# Reading an antibody interface through its substitutions

The surface this antibody Fv covers is mostly helical, a mixture of acidic and hydrophobic side chains. It belongs to a Halobacterial output domain-containing protein from Tumebacillus. Nothing here is measured: every structure and every effect on binding is a computed prediction.

Target sequence: MTDTNNSHLDPLLEEEPIDDIDLLLLSWAQMAAIEMIVADEEAMEAKTDLVALLMTDYDVTDITLIERTYEHYEISFRQGGEVKTVRFDTSEVESIYDL

Starting design: VH: EVQLVESGGGLVQPGGSLRLSCAASGFIFSRFSMNWVRQAPGKGLEWVGEIGKKSSGYTTHYAESVKGRFTISRDDSKNSLYLQMNSLKTEDTAVYYCARLFRFSYGGVLPYAVIEPWGQGTTVTVSS VL: DIVMTQTPLSLSVTPGQPASISCKSSQSLESRKGNTFLNWVLQKPGQSPQRLIYEVSNRDSGVPDRFSGSGSGTDFTLKISRVEAEDVGVYYCMQLLSRLTFGQGTKLEIK

Co-folded model of the target and the binder:
């Protein structure tokens, strides 16, 4: 039932978060966005730490930013042998950190 | 599977010393902070201290009740966390747990933190 | 250090009845970006502590939906809609914003 490749709620689902993988992937996208603008050792280390947690605790690997537009970031990842995608609003990714 | 296994507990007299170990497996040990938490018989949980990850320079912090007597260290090549306990007192009698801490922060903002897993604990008894 | 105060410290409940545990922190557990670093941990008899709920209201994997967490700022609540025999143990709230601190614990028993 849980679907990590779409941040929109299915009309048949509860409004509550499906799992915390989306929260961690959003944080990854935020660090990736910072790195696109400036070489930032803190962002690089934070992103590496997120990857380690996602791999170990959620079996998530191969996290890749596959599209960035004015409207969204699209992230692909592998979990349990499946390739999945998730989207985040660009405003959510880029407005949380001042850098 | 992420696992933490404590060892080294035992019976020791007041003023004595003891070294606890925590063996870690199933995760990239160097990327995580580690904590010691203890529980005296019939009492609640009490934080003992922490040691930061490699990128933090292995910084340590201690509860006031143990500062100067206990030393936390780690060996990332052995996936091991240690607690050296000196000048032990009867009030140090407890089950000692190690626990993995992940904190994600950037620019002084902490958007995520989790403490998991906990080990099974090792018992230290300080009595004369 | 952030002081965590739990009430009640002991709770005796008839099976099938609800239970509610309150936790109050000495200062806000909210980050500047709105995250709230409050967890609930259960220690069953003879076991090590296990995470039950993270970030106020999110159930850990395998936690039944009869458990729910709520609250904000400094005031938090754990509810069990229908207590079962397997729910016995000591419940701790704890904060992860700074140096780890724990509530005193609430012992849940079956009446």
């Amino acid at each position: 039932m849980t679907d990590t490749n779409n941040s929109h709620l299915d009309p048949l689902l509860e409004e509550e978060p499906i799992d915390d993988i989306d929260l961690l992937l959003l944080s990854w996208a935020q660090m990736a966005a910072i790195e696109m603008i400036v070489a930032d050792e803190e962002a690089m280390e934070a992103k590496t730490d997120l990857v380690a947690l996602l791999m170990t605790d959620y079996d998530v690997t191969d996290i890749t930013l596959i599209e960035r537009t004015y409207e969204h970031y699209e992230i692909s990842f592998r979990q349990g042998g499946e390739v999945k995608t998730v989207r985040f609003d660009t405003s959510e990714v880029e407005s949380i950190y001042d850098l | 599977e992420v696992q933490l296994v404590e060892s080294g507990g035992g019976l020791v007299q007041p003023g004595g010393s003891l070294r606890l170990s925590c063996a870690a497996s199933g995760f990239i040990f160097s990327r995580f902070s580690m904590n010691w938490v203890r529980q005296a018989p019939g009492k609640g949980l009490e934080w003992v201290g922490e040691i930061g990850k490699k990128s933090s320079g292995y910084t340590t912090h201690y509860a006031e009740s143990v500062k100067g007597r206990f030393t936390i260290s780690r060996d990332d090549s052995k996936n091991s966390l240690y607690l050296q306990m000196n000048s032990l007192k009867t009030e140090d009698t407890a089950v000692y747990y190690c626990a993995r801490l992940f904190r994600f922060s950037y620019g002084g903002v902490l958007p995520y933190a989790v403490i998991e897993p906990w080990g099974q604990g090792t018992t230290v008894t300080v009595s004369s | 250090d952030i002081v965590m105060t739990q009430t009640p410290l002991s709770l005796s409940v008839t099976p099938g009845q609800p239970a509610s545990i309150s936790c109050k922190s000495s200062q806000s557990l909210e980050s500047r970006k709105g995250n709230t670093f409050l967890n609930w941990v259960l220690q069953k008899p003879g076991q090590s502590p296990q995470r039950l709920i993270y970030e106020v209201s999110n159930r850990d994997s395998g936690v039944p939906d009869r458990f729910s967490g709520s609250g904000s700022g400094t005031d938090f609540t754990l509810k069990i809609s229908r207590v079962e025999a397997e729910d016995v143990g000591v419940y701790y709230c704890m904060q992860l914003l700074s140096r780890l601190t724990f509530g005193q614990g609430t012992k849940l028993e079956i009446k």

Numbering is sequential along each chain, not by an antibody scheme. Binder residues are marked heavy-chain or light-chain, and each trial modifies the running best, initially the starting design.

## Trial 1: light-chain K33L

Problem. Judge the light-chain K33L variant: does predicted binding drop?

Solution. No, it holds steady. The CDR-L1 lysine rests against target Ile96 and hydrogen-bonds to its backbone. Leucine gives up that bond but touches both Ile96 and Leu99, perhaps an even trade. The starting design stays.

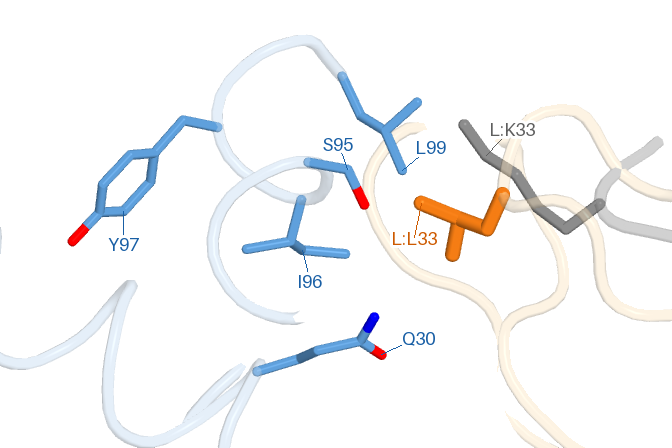
Light-chain K33L near target Ile96 and Leu99, with the old side chain gray, the new one orange and target residues blue. Here and below, any dashes link polar atoms that lie close in one sampled model; a bond that most other predictions lack is treated as absent in the text.

## Trial 2: heavy-chain G107K

Problem. What would you expect from heavy-chain G107K?

Solution. Expect stronger binding, probably. This CDR-H3 position keeps its backbone hydrogen bond to target Glu42, while lysine also lies against target Leu99 and bonds to its backbone. That reach, which glycine lacks, may explain the gain. G107K is carried forward.

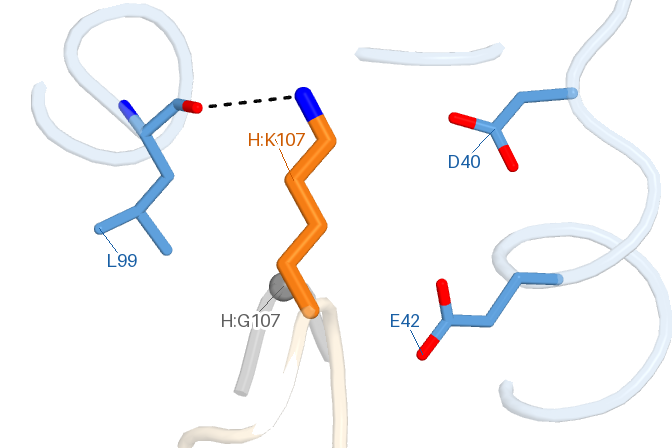
Heavy-chain G107K near target Asp40, Glu42 and Leu99.

## Trial 3: heavy-chain P111L and light-chain K33L

Problem. If heavy-chain P111L and light-chain K33L are made together, does predicted binding suffer?

Solution. No, it improves. The CDR-H3 proline has no stable contact, whereas its replacement meets target Ile96. The light-chain leucine trades a hydrogen bond to target Gln30 for packing against Ser95 and Leu99. The pose shifts too, bringing light-chain Tyr54 against target Asp19 and Leu23. Better hydrophobic coverage is a plausible cause, but neither substitution can take the credit alone. Both are kept.

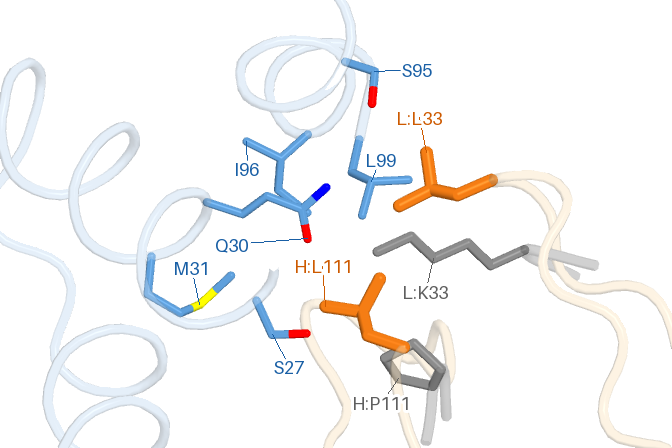
Heavy-chain P111L and light-chain K33L near target Gln30, Ser95, Ile96 and Leu99.

## Trial 4: heavy-chain Y106R

Problem. Is the predicted effect of heavy-chain Y106R on affinity positive, negative, or null?

Solution. Negative. The CDR-H3 tyrosine nestles among target Met31, Ile34, Asp40, Glu42, Ala43 and Ile96, hydrogen-bonding to Asp40. Arginine forms salt bridges with Asp40 and Glu42 but packs only against Ile34 and Leu99. Charge pairing apparently cannot replace the ring's broad fit. Tyrosine stays.

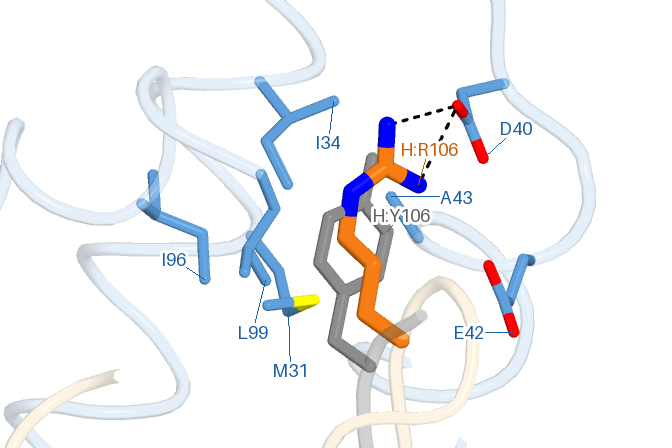
Heavy-chain Y106R among target Met31, Ile34, Asp40 and Glu42.

## Trial 5: heavy-chain F32L

Problem. Is heavy-chain F32L tolerated without loss of predicted affinity?

Solution. Yes, and predicted affinity even improves. The CDR-H1 phenylalanine touches target Leu53, while the smaller leucine makes no lasting target contact. The contacts do not explain the gain. F32L joins the running best.

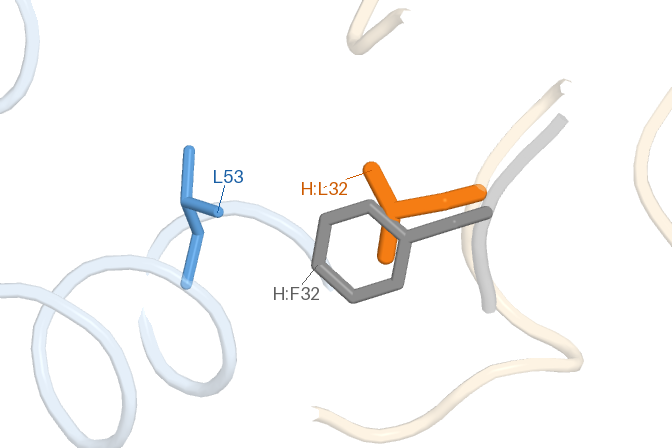
Heavy-chain F32L beside target Leu53.

## Trial 6: light-chain D60T

Problem. Judge the light-chain D60T variant: does modelled binding drop?

Solution. No, it stays level. Removing a negative charge near an acidic surface can help, but neither side chain at this CDR-L2 position consistently engages the target. The running best is unchanged.

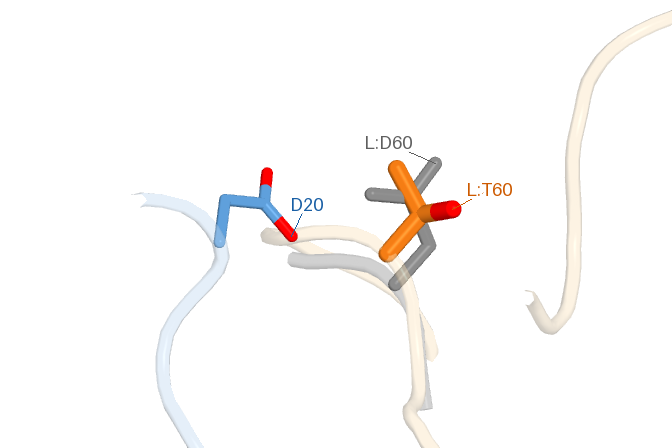
Light-chain D60T near target Asp20.

## Trial 7: light-chain R59Y

Problem. What would you expect if light-chain R59Y were applied?

Solution. Expect roughly unchanged binding. The CDR-L2 arginine leans on target Pro17, and tyrosine finds no regular partner, which suggests that this contact contributes little. The substitution is set aside.

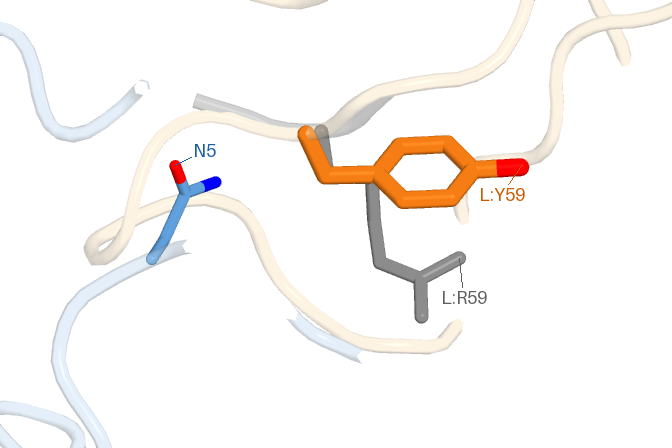
Light-chain R59Y near target Asn5, with the old binder laid onto the new pose.

## Trial 8: heavy-chain F102Y and light-chain N58D

Problem. If heavy-chain F102Y and light-chain N58D are combined, does predicted binding suffer?

Solution. Yes, it suffers. The CDR-H3 phenylalanine sits against target Asp49, Leu50 and Leu53. Tyrosine bonds to the Asp49 backbone but packs only against Leu53. In CDR-L2, the change to aspartate removes a glancing contact with target Leu23. This pair alone cannot show which is responsible, and neither is kept.

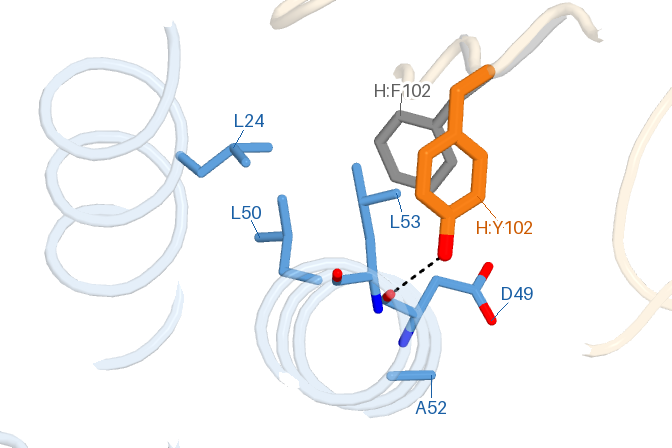
Heavy-chain F102Y near target Asp49, Leu50 and Leu53.

## Trial 9: heavy-chain F102Y

Problem. Is the computed effect of heavy-chain F102Y alone positive, negative, or null?

Solution. Negative, so it does harm even without light-chain N58D. Packing against target Asp49 and Leu50 is again lost, leaving Leu53. The added hydroxyl probably fits poorly in this leucine-rich patch. Phenylalanine stays.

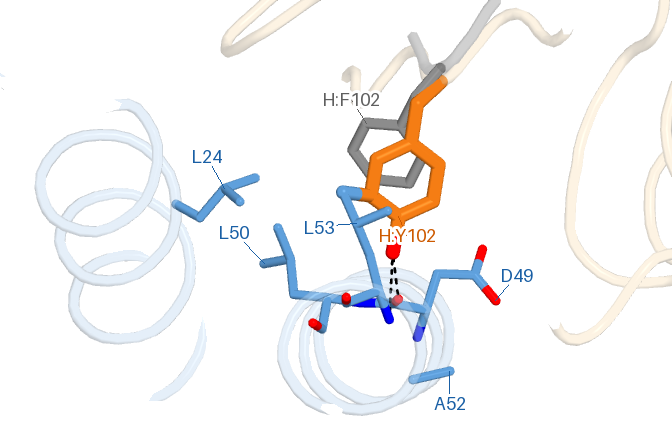
Heavy-chain F102Y among target Leu24, Asp49, Leu50 and Leu53.

## Trial 10: heavy-chain K107H

Problem. Is heavy-chain K107H tolerated without loss of predicted affinity?

Solution. Yes, with little change. Both residues make the backbone hydrogen bond to target Glu42. Histidine also touches target Leu99 and bonds to its backbone, as lysine does in trial 2, though not in this comparison. Having a side chain with some reach may matter more here than a full positive charge. Lysine is retained.

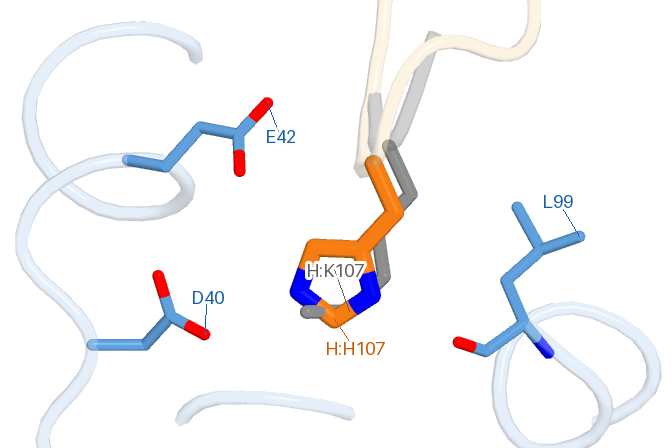
Heavy-chain K107H near target Asp40, Glu42 and Leu99.

## Trial 11: heavy-chain K54P

Problem. Judge the heavy-chain K54P variant: does predicted binding fall?

Solution. No, it is about the same. Neither residue has a settled target contact, and CDR-H2 seems to accommodate proline's restricted backbone. The substitution is not adopted.

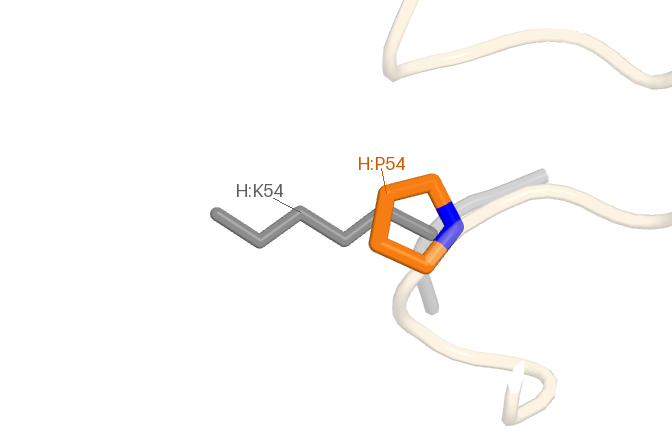
Heavy-chain K54P, with no target residue close enough to be drawn.

## Trial 12: heavy-chain F104P

Problem. What would you expect from heavy-chain F104P?

Solution. Expect tighter binding, probably. Phenylalanine covers target Ser27, Met31, Ala46 and Leu50, whereas proline only grazes Leu50, so local packing does not explain the gain. Elsewhere, heavy-chain Leu111 moves from target Ile96 to Met31, and heavy-chain Arg31 recovers a salt bridge to target Glu45 that disappears in trial 3. Proline may favor a CDR-H3 shape that seats the binder better. F104P is carried forward.

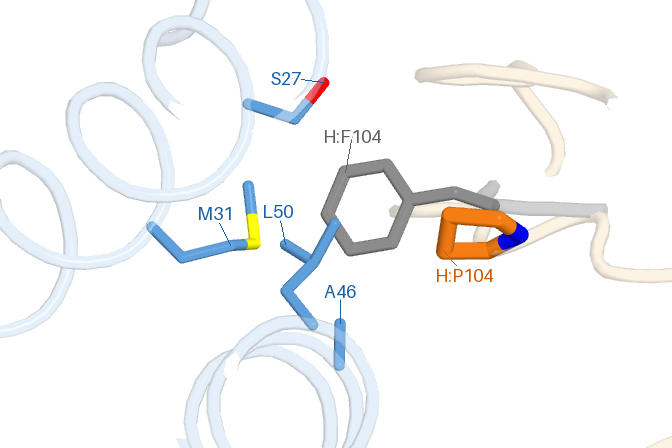
Heavy-chain F104P near target Ser27, Met31, Ala46 and Leu50.

## Trial 13: heavy-chain R100H

Problem. If heavy-chain R100H is made, does predicted binding suffer?

Solution. Yes, severely. The CDR-H3 arginine forms a salt bridge with target Asp57. Histidine, shorter and mostly neutral, holds no steady contact. Heavy-chain Ile28 gains packing against target Ala52 and Leu53, but losing the charge pair appears to cost much more. Arginine stays.

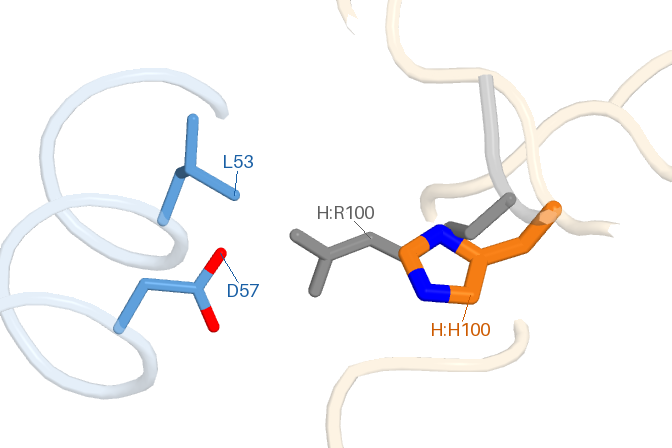
Heavy-chain R100H near target Leu53 and Asp57.

## Trial 14: heavy-chain Y106R

Problem. With heavy-chain F32L and F104P now present, is the predicted effect of heavy-chain Y106R positive, negative, or null?

Solution. Strongly negative. Tyrosine still makes the broad packing and the hydrogen bond to target Asp40 described in trial 4. The arginine variant cannot be placed reliably on the target, so its contacts are unknown. The result suggests that the tyrosine is an anchor, and it is retained.

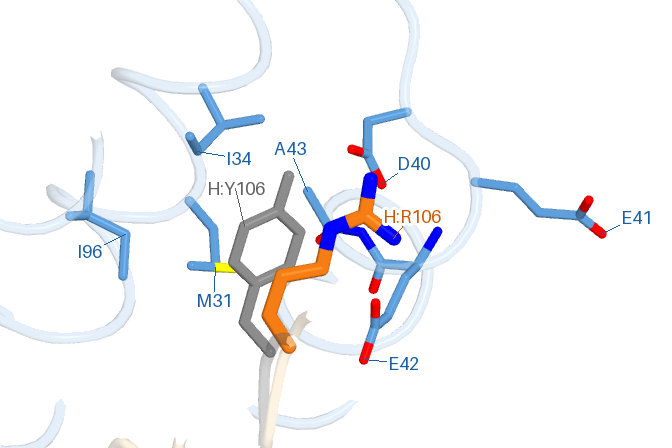
Heavy-chain Y106R laid onto the earlier design's pose, near target Met31, Ile34, Asp40 and Glu42.

## Trial 15: light-chain S61D

Problem. Is light-chain S61D tolerated without loss of modelled affinity?

Solution. Yes, it is essentially unchanged. This CDR-L2 position loses a backbone hydrogen bond to target Asp20, and the new carboxylate lies near target Asp19. Both changes look unfavorable, so the contacts do not account for the tolerance. Serine remains.

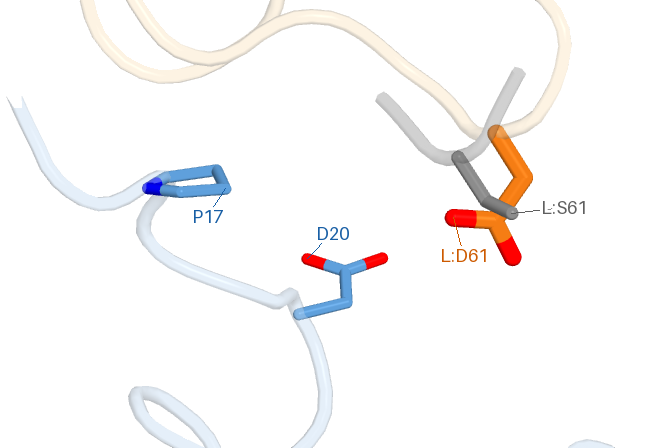
Light-chain S61D near target Pro17 and Asp20.

## Trial 16: heavy-chain S105G

Problem. Judge the heavy-chain S105G variant: does computed binding drop?

Solution. No, it holds. Serine and glycine both merely brush target Glu42 and Ala46, so this CDR-H3 side chain probably adds little. The running best stands.

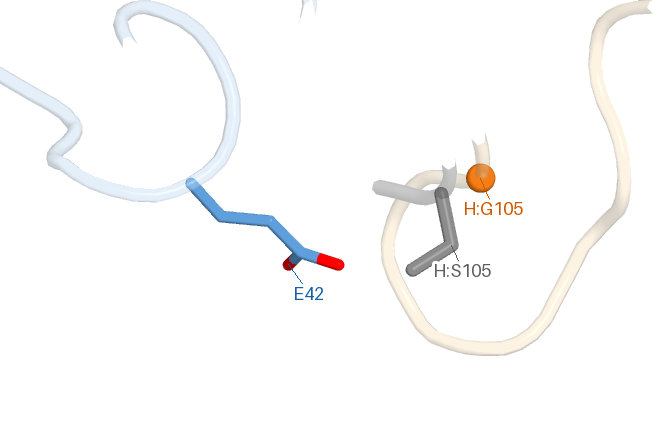
Heavy-chain S105G beside target Glu42.

## Trial 17: heavy-chain F27Y and light-chain R59K

Problem. What would you expect from heavy-chain F27Y together with light-chain R59K?

Solution. Expect much the same binding. In CDR-H1, tyrosine firms up a faint contact with target Thr56. In CDR-L2, lysine skims target Asp20 just as arginine does. Both changes are conservative and seem peripheral, and neither is kept.

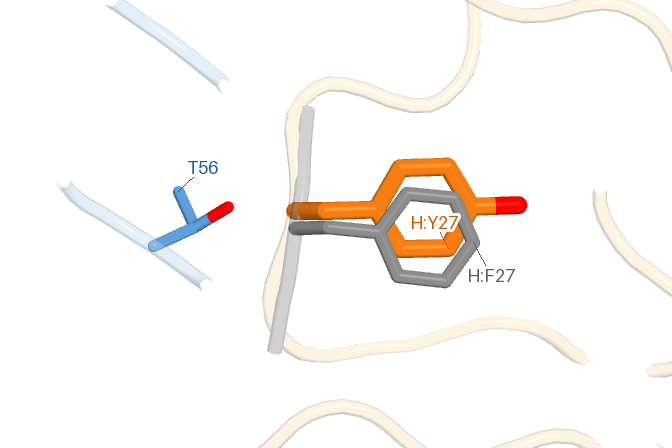
Heavy-chain F27Y beside target Thr56.

## Trial 18: heavy-chain S55H

Problem. If heavy-chain S55H is made, does predicted binding suffer?

Solution. No, it holds steady. The CDR-H2 serine hydrogen-bonds to target Glu45, while histidine rests against the same residue, possibly an interaction of similar worth. Serine stays.

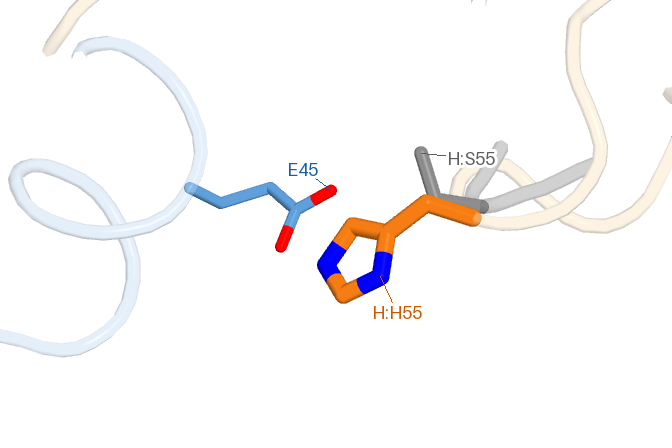
Heavy-chain S55H beside target Glu45.

## The resulting design

The overall best is the design from trial 12, which is predicted to bind far better than the start. It carries heavy-chain F32L, F104P, G107K and P111L, plus light-chain K33L, and its interface is modelled with confidence.

Final design: VH: EVQLVESGGGLVQPGGSLRLSCAASGFIFSRLSMNWVRQAPGKGLEWVGEIGKKSSGYTTHYAESVKGRFTISRDDSKNSLYLQMNSLKTEDTAVYYCARLFRPSYKGVLLYAVIEPWGQGTTVTVSS VL: DIVMTQTPLSLSVTPGQPASISCKSSQSLESRLGNTFLNWVLQKPGQSPQRLIYEVSNRDSGVPDRFSGSGSGTDFTLKISRVEAEDVGVYYCMQLLSRLTFGQGTKLEIK

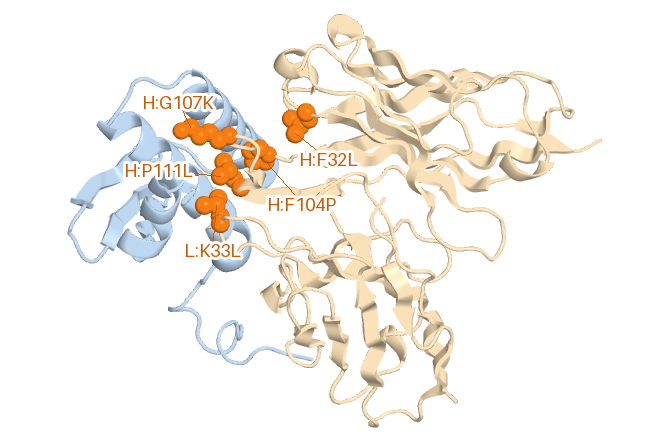
The whole final complex, with the target pale blue, the binder pale orange and side chains that differ from the start as orange spheres.

## What this target wants from a binder

The predictions favor three CDR-H3 anchors. Heavy-chain Arg100 supplies a long, positive side chain for target Asp57. Heavy-chain Phe102 sets a nonpolar ring against target Leu24, Leu50 and Leu53. Heavy-chain Tyr106 combines broad packing around target Met31, Ile34 and Ile96 with a hydrogen bond to Asp40.

Around these, the predictions favor lysine or histidine over glycine at heavy-chain 107, within reach of target Leu99. They also favor leucines at heavy-chain 111 and light-chain 33, introduced as a pair, which cover target Met31, Ile96 and Leu99. Heavy-chain Arg31 and Lys53 pair with the acidic patch at target Glu45 and Asp49, though no trial varies them. Larger is not always better: leucine at heavy-chain 32 and proline at heavy-chain 104 each outperform phenylalanine while touching less of the target.

The changes to avoid are histidine at heavy-chain 100, an added hydroxyl at heavy-chain 102, and arginine at heavy-chain 106, even with acidic partners nearby. The single substitutions tried in CDR-L2 and CDR-H2 leave predicted binding about the same.